Side-chain requirements for a nanobody against a YopX domain protein

A protein surface that mixes charged side chains with exposed backbone and small nonpolar patches poses a difficult chemical problem: a binder must cover the nonpolar parts while compensating the polar groups for the water they lose. The site studied here, formed by strands and loops of a YopX protein domain-containing protein from a marine sediment metagenome, was of this kind. The binder was a nanobody of 112 residues. All structures and outcomes described below were computed, and none rests on an experimental measurement.

Target sequence: MRSETDSQSTESVAVMRPYRGLPIDDKDFIYGWYFERAGAAYIIPITDKYHTPASFVLTFVQVIPETVGQQTGLKDKNKKEGYVGDIIAFNVIKAFGTDIRYKGEVYFCEKRLAYCVKGLPAWDMLIKHNVINIEIIGTIHDKE

Starting nanobody: EVQLVESGGGLVQAGGSLRLSCVASGIGANVDDMAWYRQPPGNERDWVATILKRWKFYADSVKGRFTVSRDNAKNTLYLQMNSLEPEDTATYYCWDDDAEIWGQGTLVTVSS

Here is the predicted structure of the unmutated complex.
Amino acid sequence: MRSETDSQSTESVAVMRPYRGLPIDDKDFIYGWYFERAGAAYIIPITDKYHTPASFVLTFVQVIPETVGQQTGLKDKNKKEGYVGDIIAFNVIKAFGTDIRYKGEVYFCEKRLAYCVKGLPAWDMLIKHNVINIEIIGTIHDKE
Amino acid sequence: EVQLVESGGGLVQAGGSLRLSCVASGIGANVDDMAWYRQPPGNERDWVATILKRWKFYADSVKGRFTVSRDNAKNTLYLQMNSLEPEDTATYYCWDDDAEIWGQGTLVTVSS
Repeated sequence: MRSETDSQSTESVAVMRPYRGLPIDDKDFIYGWYFERAGAAYIIPITDKYHTPASFVLTFVQVIPETVGQQTGLKDKNKKEGYVGDIIAFNVIKAFGTDIRYKGEVYFCEKRLAYCVKGLPAWDMLIKHNVINIEIIGTIHDKE
Repeated sequence: EVQLVESGGGLVQAGGSLRLSCVASGIGANVDDMAWYRQPPGNERDWVATILKRWKFYADSVKGRFTVSRDNAKNTLYLQMNSLEPEDTATYYCWDDDAEIWGQGTLVTVSS
């Protein structure tokens, strides 16, 4: 089934997929709308704490540019939204061969115009039908 | 332009150890984001280990026995293989994720 069961998906296309990034002075990701100004990266956090125009305050949080990643539109097996920079584990349905659980970093591949996984050339495109049991296990930016 | 050359394969007894090397050369060569694969005789090429920045990932079958590492000064990727089993017999390849190229492979044979 394509995403037609999300009956409002075309009507919500005006809402862009959010980004995340690590604030320069914090260790937790913030999520929202990405922009650059004067060589620095910023995210406007998504908030629903204020529901009237008079109470809305537009906040720009400076983030570390290398940590910025867009939501992929793909969810893992626990319904968690995927982002560029995620470390994922997943399986591939094979007609023949060893059942291996692959791991790698999600990135956007400019050559393929697709979300891919680093280090896994045979299974680099996440949209393939035979990629299953995706689990987000961390991000490339986690401290060890 | 970028080339990968694996070495260090050979015949080893079960329980033994080997260290494989993969040297990257050419303009723009680096070993930042690299992986090891292996192809057992008559089988498909299987993932073994990946190194991305400080992250190291291993296939379940080799975790705890194999260690991936690199030496950036020498543009060399390593695979330390301990407690080798006959099932580890394969041609081992390095993969350069940035350049999207394979090495030519090095054969590892583990005898029982």

Residues are numbered sequentially along each chain, without an antibody numbering scheme. Each mutant was made from, and compared with, the current lead, meaning the best design up to that point, initially the starting nanobody.

1. Our model suggested that Val31Thr, in CDR1, did not appreciably affect recognition of the target. Neither valine nor the similarly shaped threonine made a persistent contact, so the added hydroxyl presumably had nothing to engage. The edit was not retained.

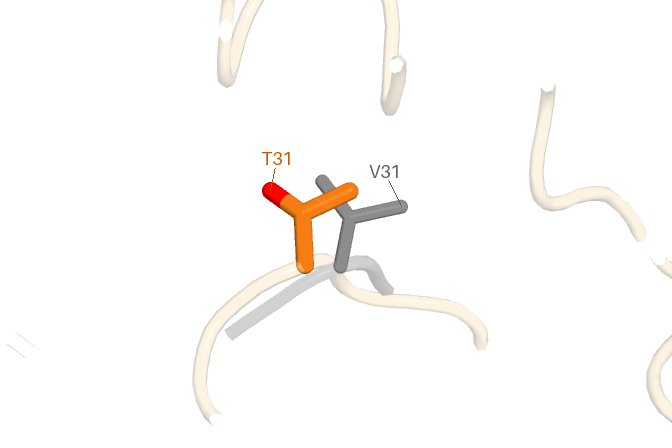
Val31Thr is shown with the old side chain in gray and the new in orange; target residues, blue in the close-ups, are too distant to appear here. Here and below, any dashes link polar atoms that lie close in one sampled model; a bond that most other predictions lack is treated as absent in the text.

2. With Trp95Val in place in CDR3, predicted binding was weaker than for the current lead. The indole had rested against Gly119 and Pro121 in a target loop, whereas valine maintained no contact. Glycine and proline offer a good surface for a flat ring, and valine was probably too short to reach it. Tryptophan was kept.

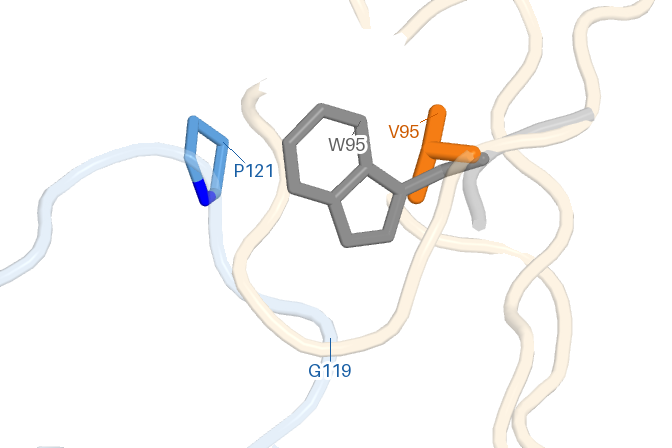
Trp95Val is shown with target Gly119 and Pro121.

3. Introduced together, Phe57Tyr in CDR2 and Asp97Asn in CDR3 severely compromised the predicted affinity. Binder Phe57 had lain against target Ile87 and Lys103, while binder Asp97 had contacted target Lys118 and hydrogen-bonded to the backbone of Gly119. The mutant could not be placed reliably on the target, so the loss could not be traced to either edit, and the pair was discarded.

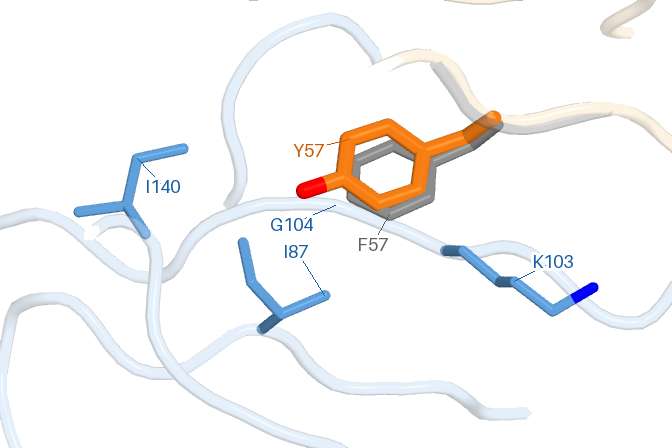
Phe57Tyr is superimposed on the earlier design's pose, beside target Ile87, Lys103, Gly104 and Ile140.

4. The model indicated that Trp95Leu with Glu100Trp, both in CDR3, greatly hindered recognition. The edits removed the ring covering target Gly119 and Pro121, along with the carboxylate that had formed salt bridges to target Lys111 and Arg112. No dependable binding geometry emerged. Either loss could have been responsible, and neither edit was kept.

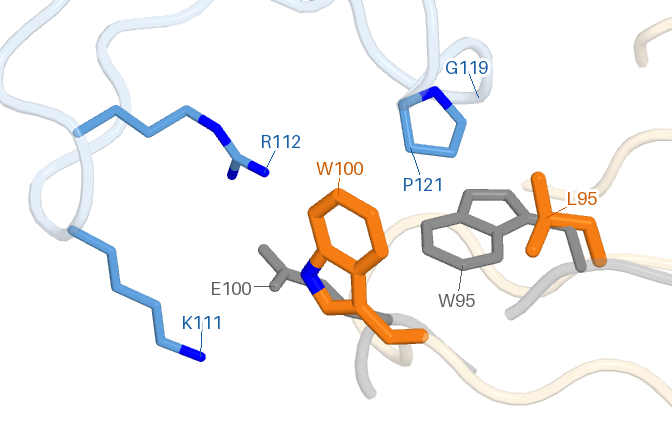
Trp95Leu and Glu100Trp are shown with target Lys111, Arg112, Gly119 and Pro121.

5. With Trp55Ile and Phe57Tyr in CDR2, computed binding was far weaker than for the current lead. Binder Trp55 had spanned target Ile87, Thr139, Ile140 and Asp142, sharing Ile87 with binder Phe57. Shrinking one side chain while adding a hydroxyl to the other may have disrupted this joint patch, although the modelled complex was too uncertain to show it. Both edits were dropped.

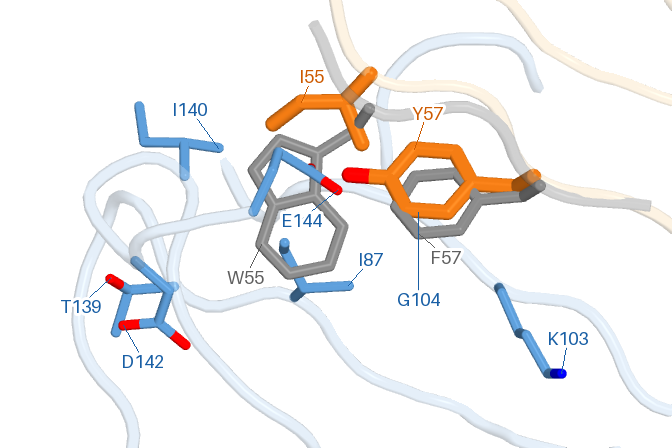
Trp55Ile and Phe57Tyr are shown among target residues including Ile87, Lys103, Thr139, Ile140 and Asp142.

6. Introduced into the binder, Trp55Met and Glu100Tyr gave a much poorer predicted affinity. A flexible chain replaced the broad indole beside target Ile87 and Ile140, and a neutral ring replaced the charge that had paired with target Lys111 and Arg112. The mutant had no well-defined orientation on the target and was set aside, with the two effects unresolved.

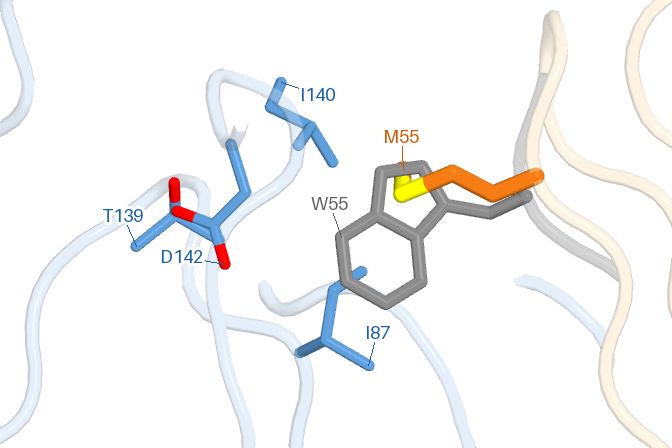
Trp55Met is shown with target Ile87, Thr139, Ile140 and Asp142.

7. Our model suggested that Leu52Val in CDR2, combined with Asp97Asn, enhanced recognition. Leucine had touched target Glu105 and Lys118, whereas valine reached only the lysine. Asparagine preserved the aspartate's contacts with target Lys118 and Gly119 and added a hydrogen bond to target Tyr107, plausibly because an amide can donate as well as accept. Binder Asp33, Ala35 and Phe57 gained packing against target Lys118, Gly119 and Gly104, respectively, while binder Trp55 lost target Thr139. Neither edit could be credited alone, and both were carried forward in the new lead.

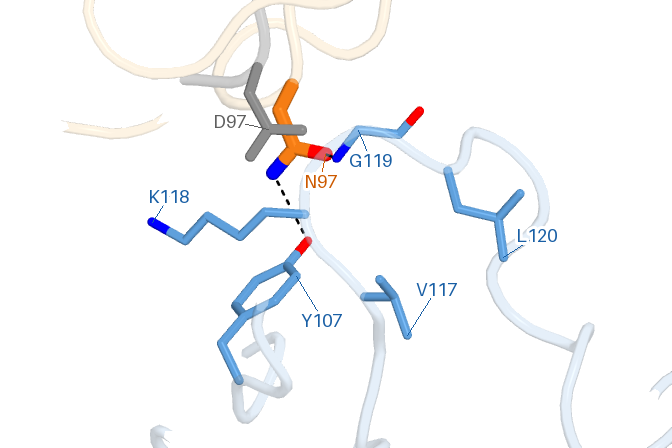
Asp97Asn is shown with target Tyr107 and the stretch from Val117 to Leu120.

8. With Asp33Glu in CDR1 and Glu100Asn in CDR3, binding was predicted to be weaker than for the current lead. The longer acid at position 33 kept its salt bridge to target Lys118, but asparagine at 100 only grazed target Arg112, formerly a salt-bridge partner. Binder Asn97 also lost its bond to target Tyr107. These losses apparently outweighed a new salt bridge from binder Asp60 to target Lys103 and new packing of binder Trp95 against target Leu120. The pair was rejected.

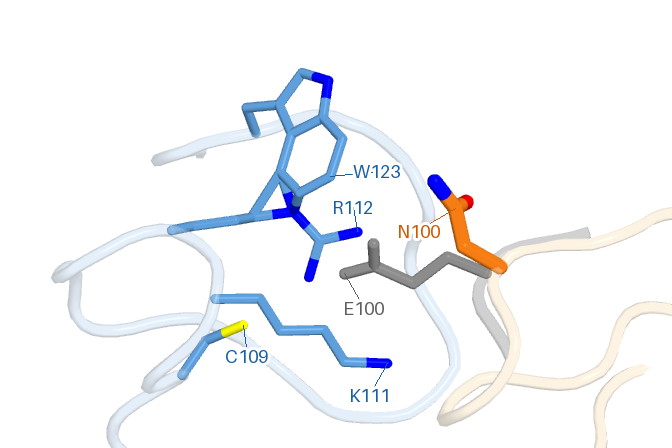
Glu100Asn is shown with target Cys109, Lys111, Arg112 and Trp123.

9. Introduced together, Arg54Lys in CDR2 and Asp98Glu in CDR3 left the computed affinity essentially conserved. Arginine had hydrogen-bonded to the backbone of target Asp142 and paired with Glu144, whereas lysine merely brushed both. Position 98 lost a marginal contact with target Lys111. The bridge between binder Asp60 and target Lys103 appeared again and may have compensated. The lead was unchanged.

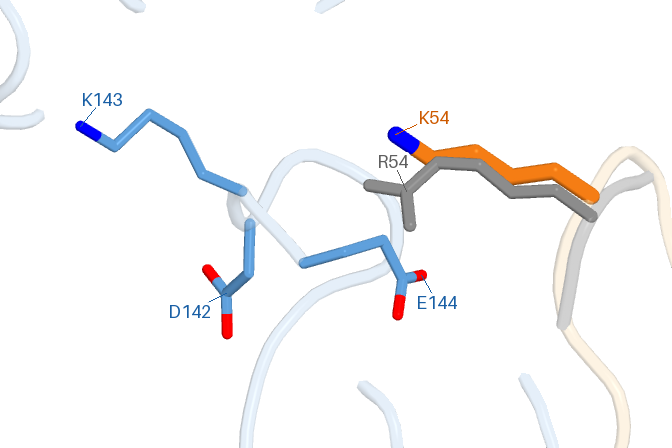
Arg54Lys is shown with target Asp142, Lys143 and Glu144.

10. The model indicated that Phe57Glu strongly hindered recognition. The phenyl ring had covered target Ile87, Lys103 and Gly104, and without it no reliable complex was obtained. Despite the nearby lysine, this patch seemed to call for nonpolar packing, in a setting where a carboxylate would be costly to desolvate. Phenylalanine was retained.

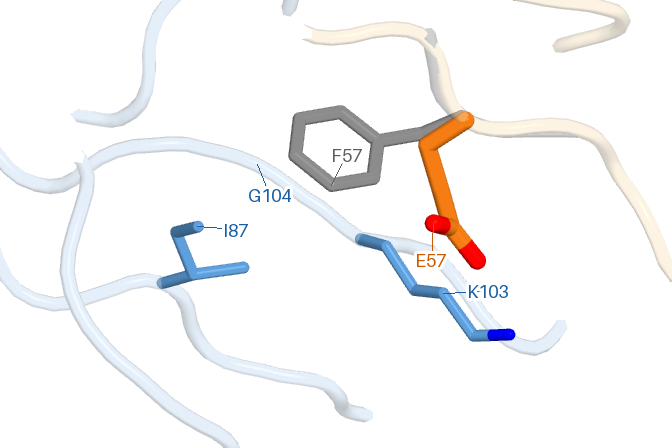
Phe57Glu is overlaid on the earlier design's pose, with target Ile87, Lys103 and Gly104.

11. With Arg54Lys alone in place, predicted binding was about the same as for the current lead. Lysine lay against target Glu144 but reproduced neither the salt bridge nor the backbone hydrogen bond of arginine. Meanwhile, target Lys103 gained binder Asp60 as a partner and was no longer close to the like charge of binder Lys63. The arginine's polar contacts thus appeared dispensable or readily offset, but the edit was not adopted.

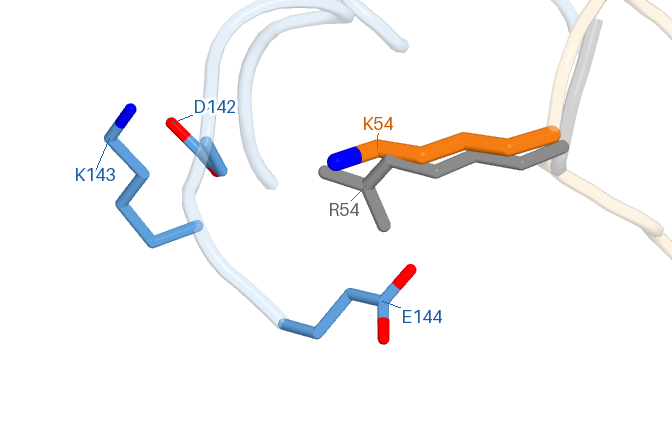
The single edit Arg54Lys is shown beside target Asp142, Lys143 and Glu144.

12. Introduced into CDR2, Lys53Tyr severely compromised the modelled affinity. In the current lead this lysine sat near target Lys118, so removing its charge might have relieved a repulsion. Instead, the mutant could not be positioned with any certainty. The contacts did not explain this result, and lysine was kept.

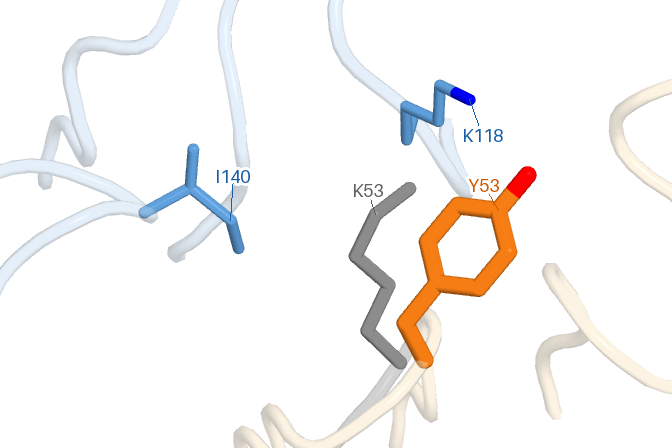
Lys53Tyr is laid onto the earlier design's pose, near target Lys118 and Ile140.

13. Our model suggested that Asp33Arg greatly impaired recognition. The aspartate had both packed against target Lys118 and formed a salt bridge with it, and the mutant yielded no trustworthy arrangement. Charge reversal probably turned attraction into repulsion while adding bulk, a reading consistent with the earlier survival of the bridge with glutamate. The edit was discarded.

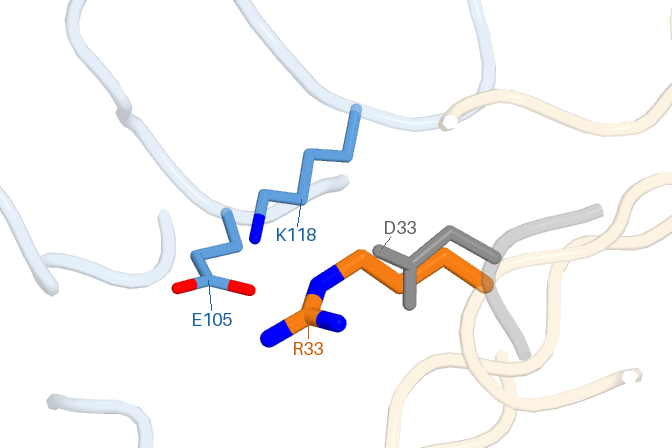
Asp33Arg is shown with target Glu105 and Lys118.

14. With Ala59Val in CDR2, expected binding was comparable to that of the current lead. Alanine had made no lasting contact, and valine only skimmed target Ile100, presumably burying too little surface to matter. The lead stayed as it was.

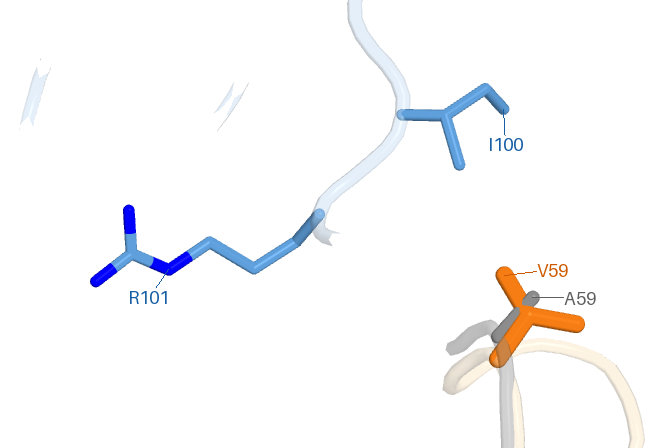
Ala59Val is shown with target Ile100 and Arg101.

15. Introduced into the binder, Trp55Tyr and Trp95Asp sharply reduced the predicted affinity. Binder Trp55 had covered target Ile87, Ile140 and Asp142 and hydrogen-bonded to the Ile140 backbone, an arrangement that tyrosine might not reproduce. At position 95, a small acid replaced the ring over target Gly119 and Pro121. No convincing complex resulted, and both edits were dropped. Because losing Trp95 had already been harmful alone, the effect of tyrosine at 55 remained unknown.

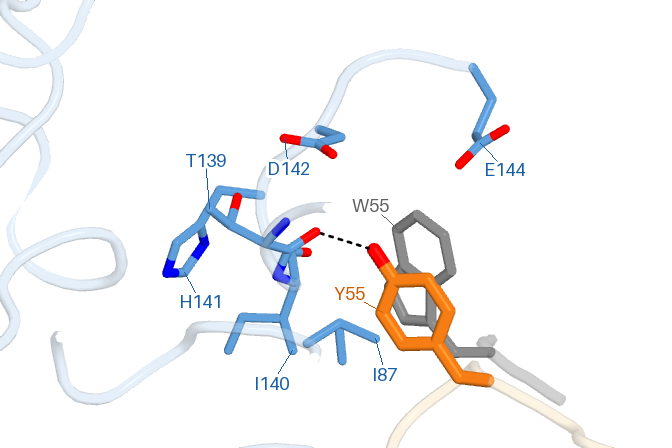
Trp55Tyr is shown with target Ile87, Thr139, Ile140, His141, Asp142 and Glu144.

16. The model indicated that Ala35Leu, in CDR1, severely hindered recognition. Leucine still touched target Gly119, as alanine had, but binder Val52 lost its contact with target Lys118, and binder Phe57 its contact with target Gly104. The larger side chain may have acted as a wedge, holding neighbouring parts of the interface apart. Alanine was retained.

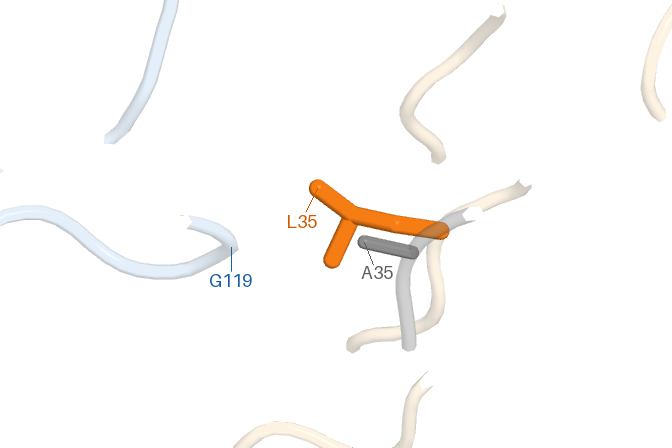
Ala35Leu is shown with target Gly119.

17. With Trp95Gln in place, computed binding was far weaker than for the current lead. The indole's packing against target Gly119 and Pro121 was removed, and the binding mode became uncertain. Since neither nonpolar valine nor polar glutamine had substituted successfully, the broad, flat ring itself was probably what this loop required. The edit was rejected.

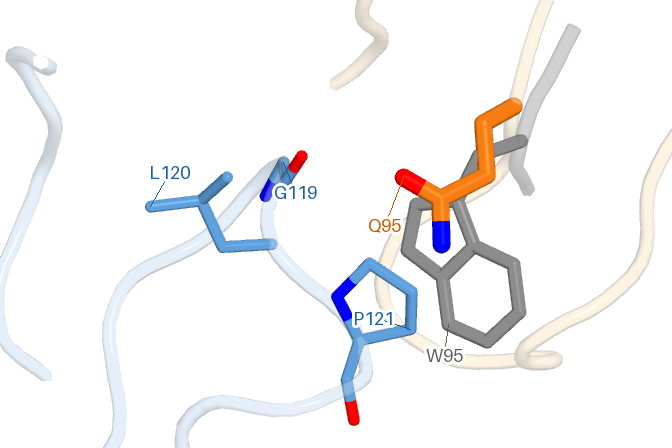
Trp95Gln is shown with target Gly119, Leu120 and Pro121.

18. Introduced into CDR2, Val52Thr improved the predicted affinity. Valine had contacted only target Lys118; threonine kept that contact and also packed against and hydrogen-bonded to target Glu105. Exchanging a methyl for a hydroxyl probably gave the carboxylate a donor with little change in shape. Elsewhere, binder Arg54 gained a hydrogen bond to the backbone of target Ile140, binder Trp55 reached target Glu144, and binder Asp60 paired with target Lys103. This mutant became the lead.

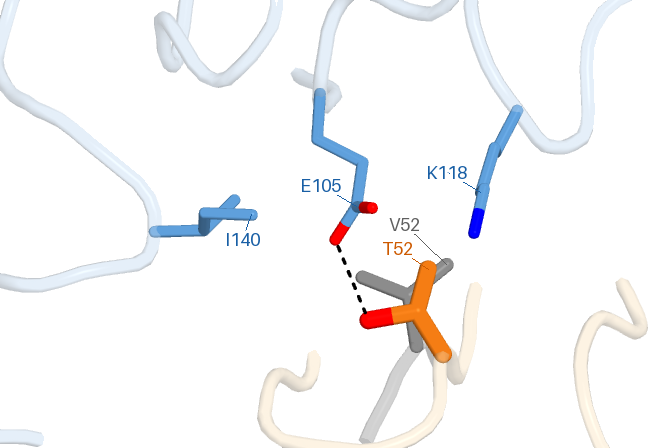
Val52Thr is shown with target Glu105, Lys118 and Ile140.

The best design overall was therefore mutant 18, which differed from the starting nanobody by Leu52Thr, reached through valine, and Asp97Asn. It was predicted to bind far better than the starting design, and its interface was modelled with confidence.

Final nanobody: EVQLVESGGGLVQAGGSLRLSCVASGIGANVDDMAWYRQPPGNERDWVATITKRWKFYADSVKGRFTVSRDNAKNTLYLQMNSLEPEDTATYYCWDNDAEIWGQGTLVTVSS

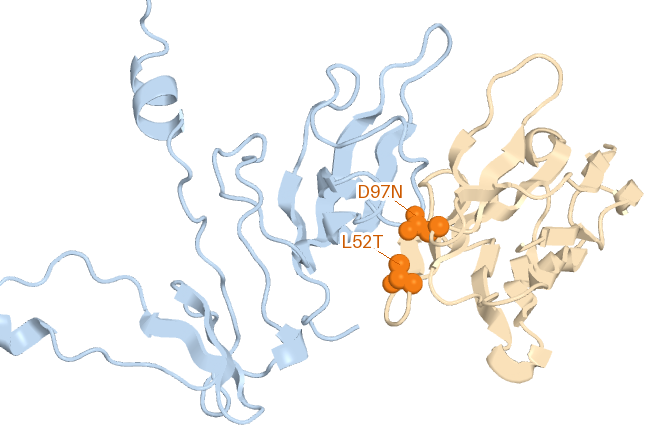
The whole final complex is shown with the target in pale blue, the binder in pale orange and the side chains that differ from the start as orange spheres.

Taken together, the predictions favored a binder that laid aromatic rings on two patches of the target. Binder Trp95 covered target Gly119 and Pro121, with a small residue, alanine, preferred to leucine at nearby position 35. Binder Trp55 and Phe57 covered the region around target Ile87, although Trp55 was only ever changed alongside another residue. Framework residues Tyr37, Trp47 and Trp102 of the binder added further packing but were never varied.

Around these rings, the predictions favored matched polar partners: an acid at binder position 33 for target Lys118, a small hydroxyl-bearing residue at 52 for target Glu105 and, on the evidence of paired edits only, an amide at 97 for target Tyr107 and an acid at 100 for target Arg112. Conservative edits at binder positions 31, 54, 59 and 98 made little computed difference. The changes to avoid, according to the models, were removal of the ring at 95, an acid at 57, a positive charge at 33, added bulk at 35 and, for reasons that remained unclear, tyrosine at 53.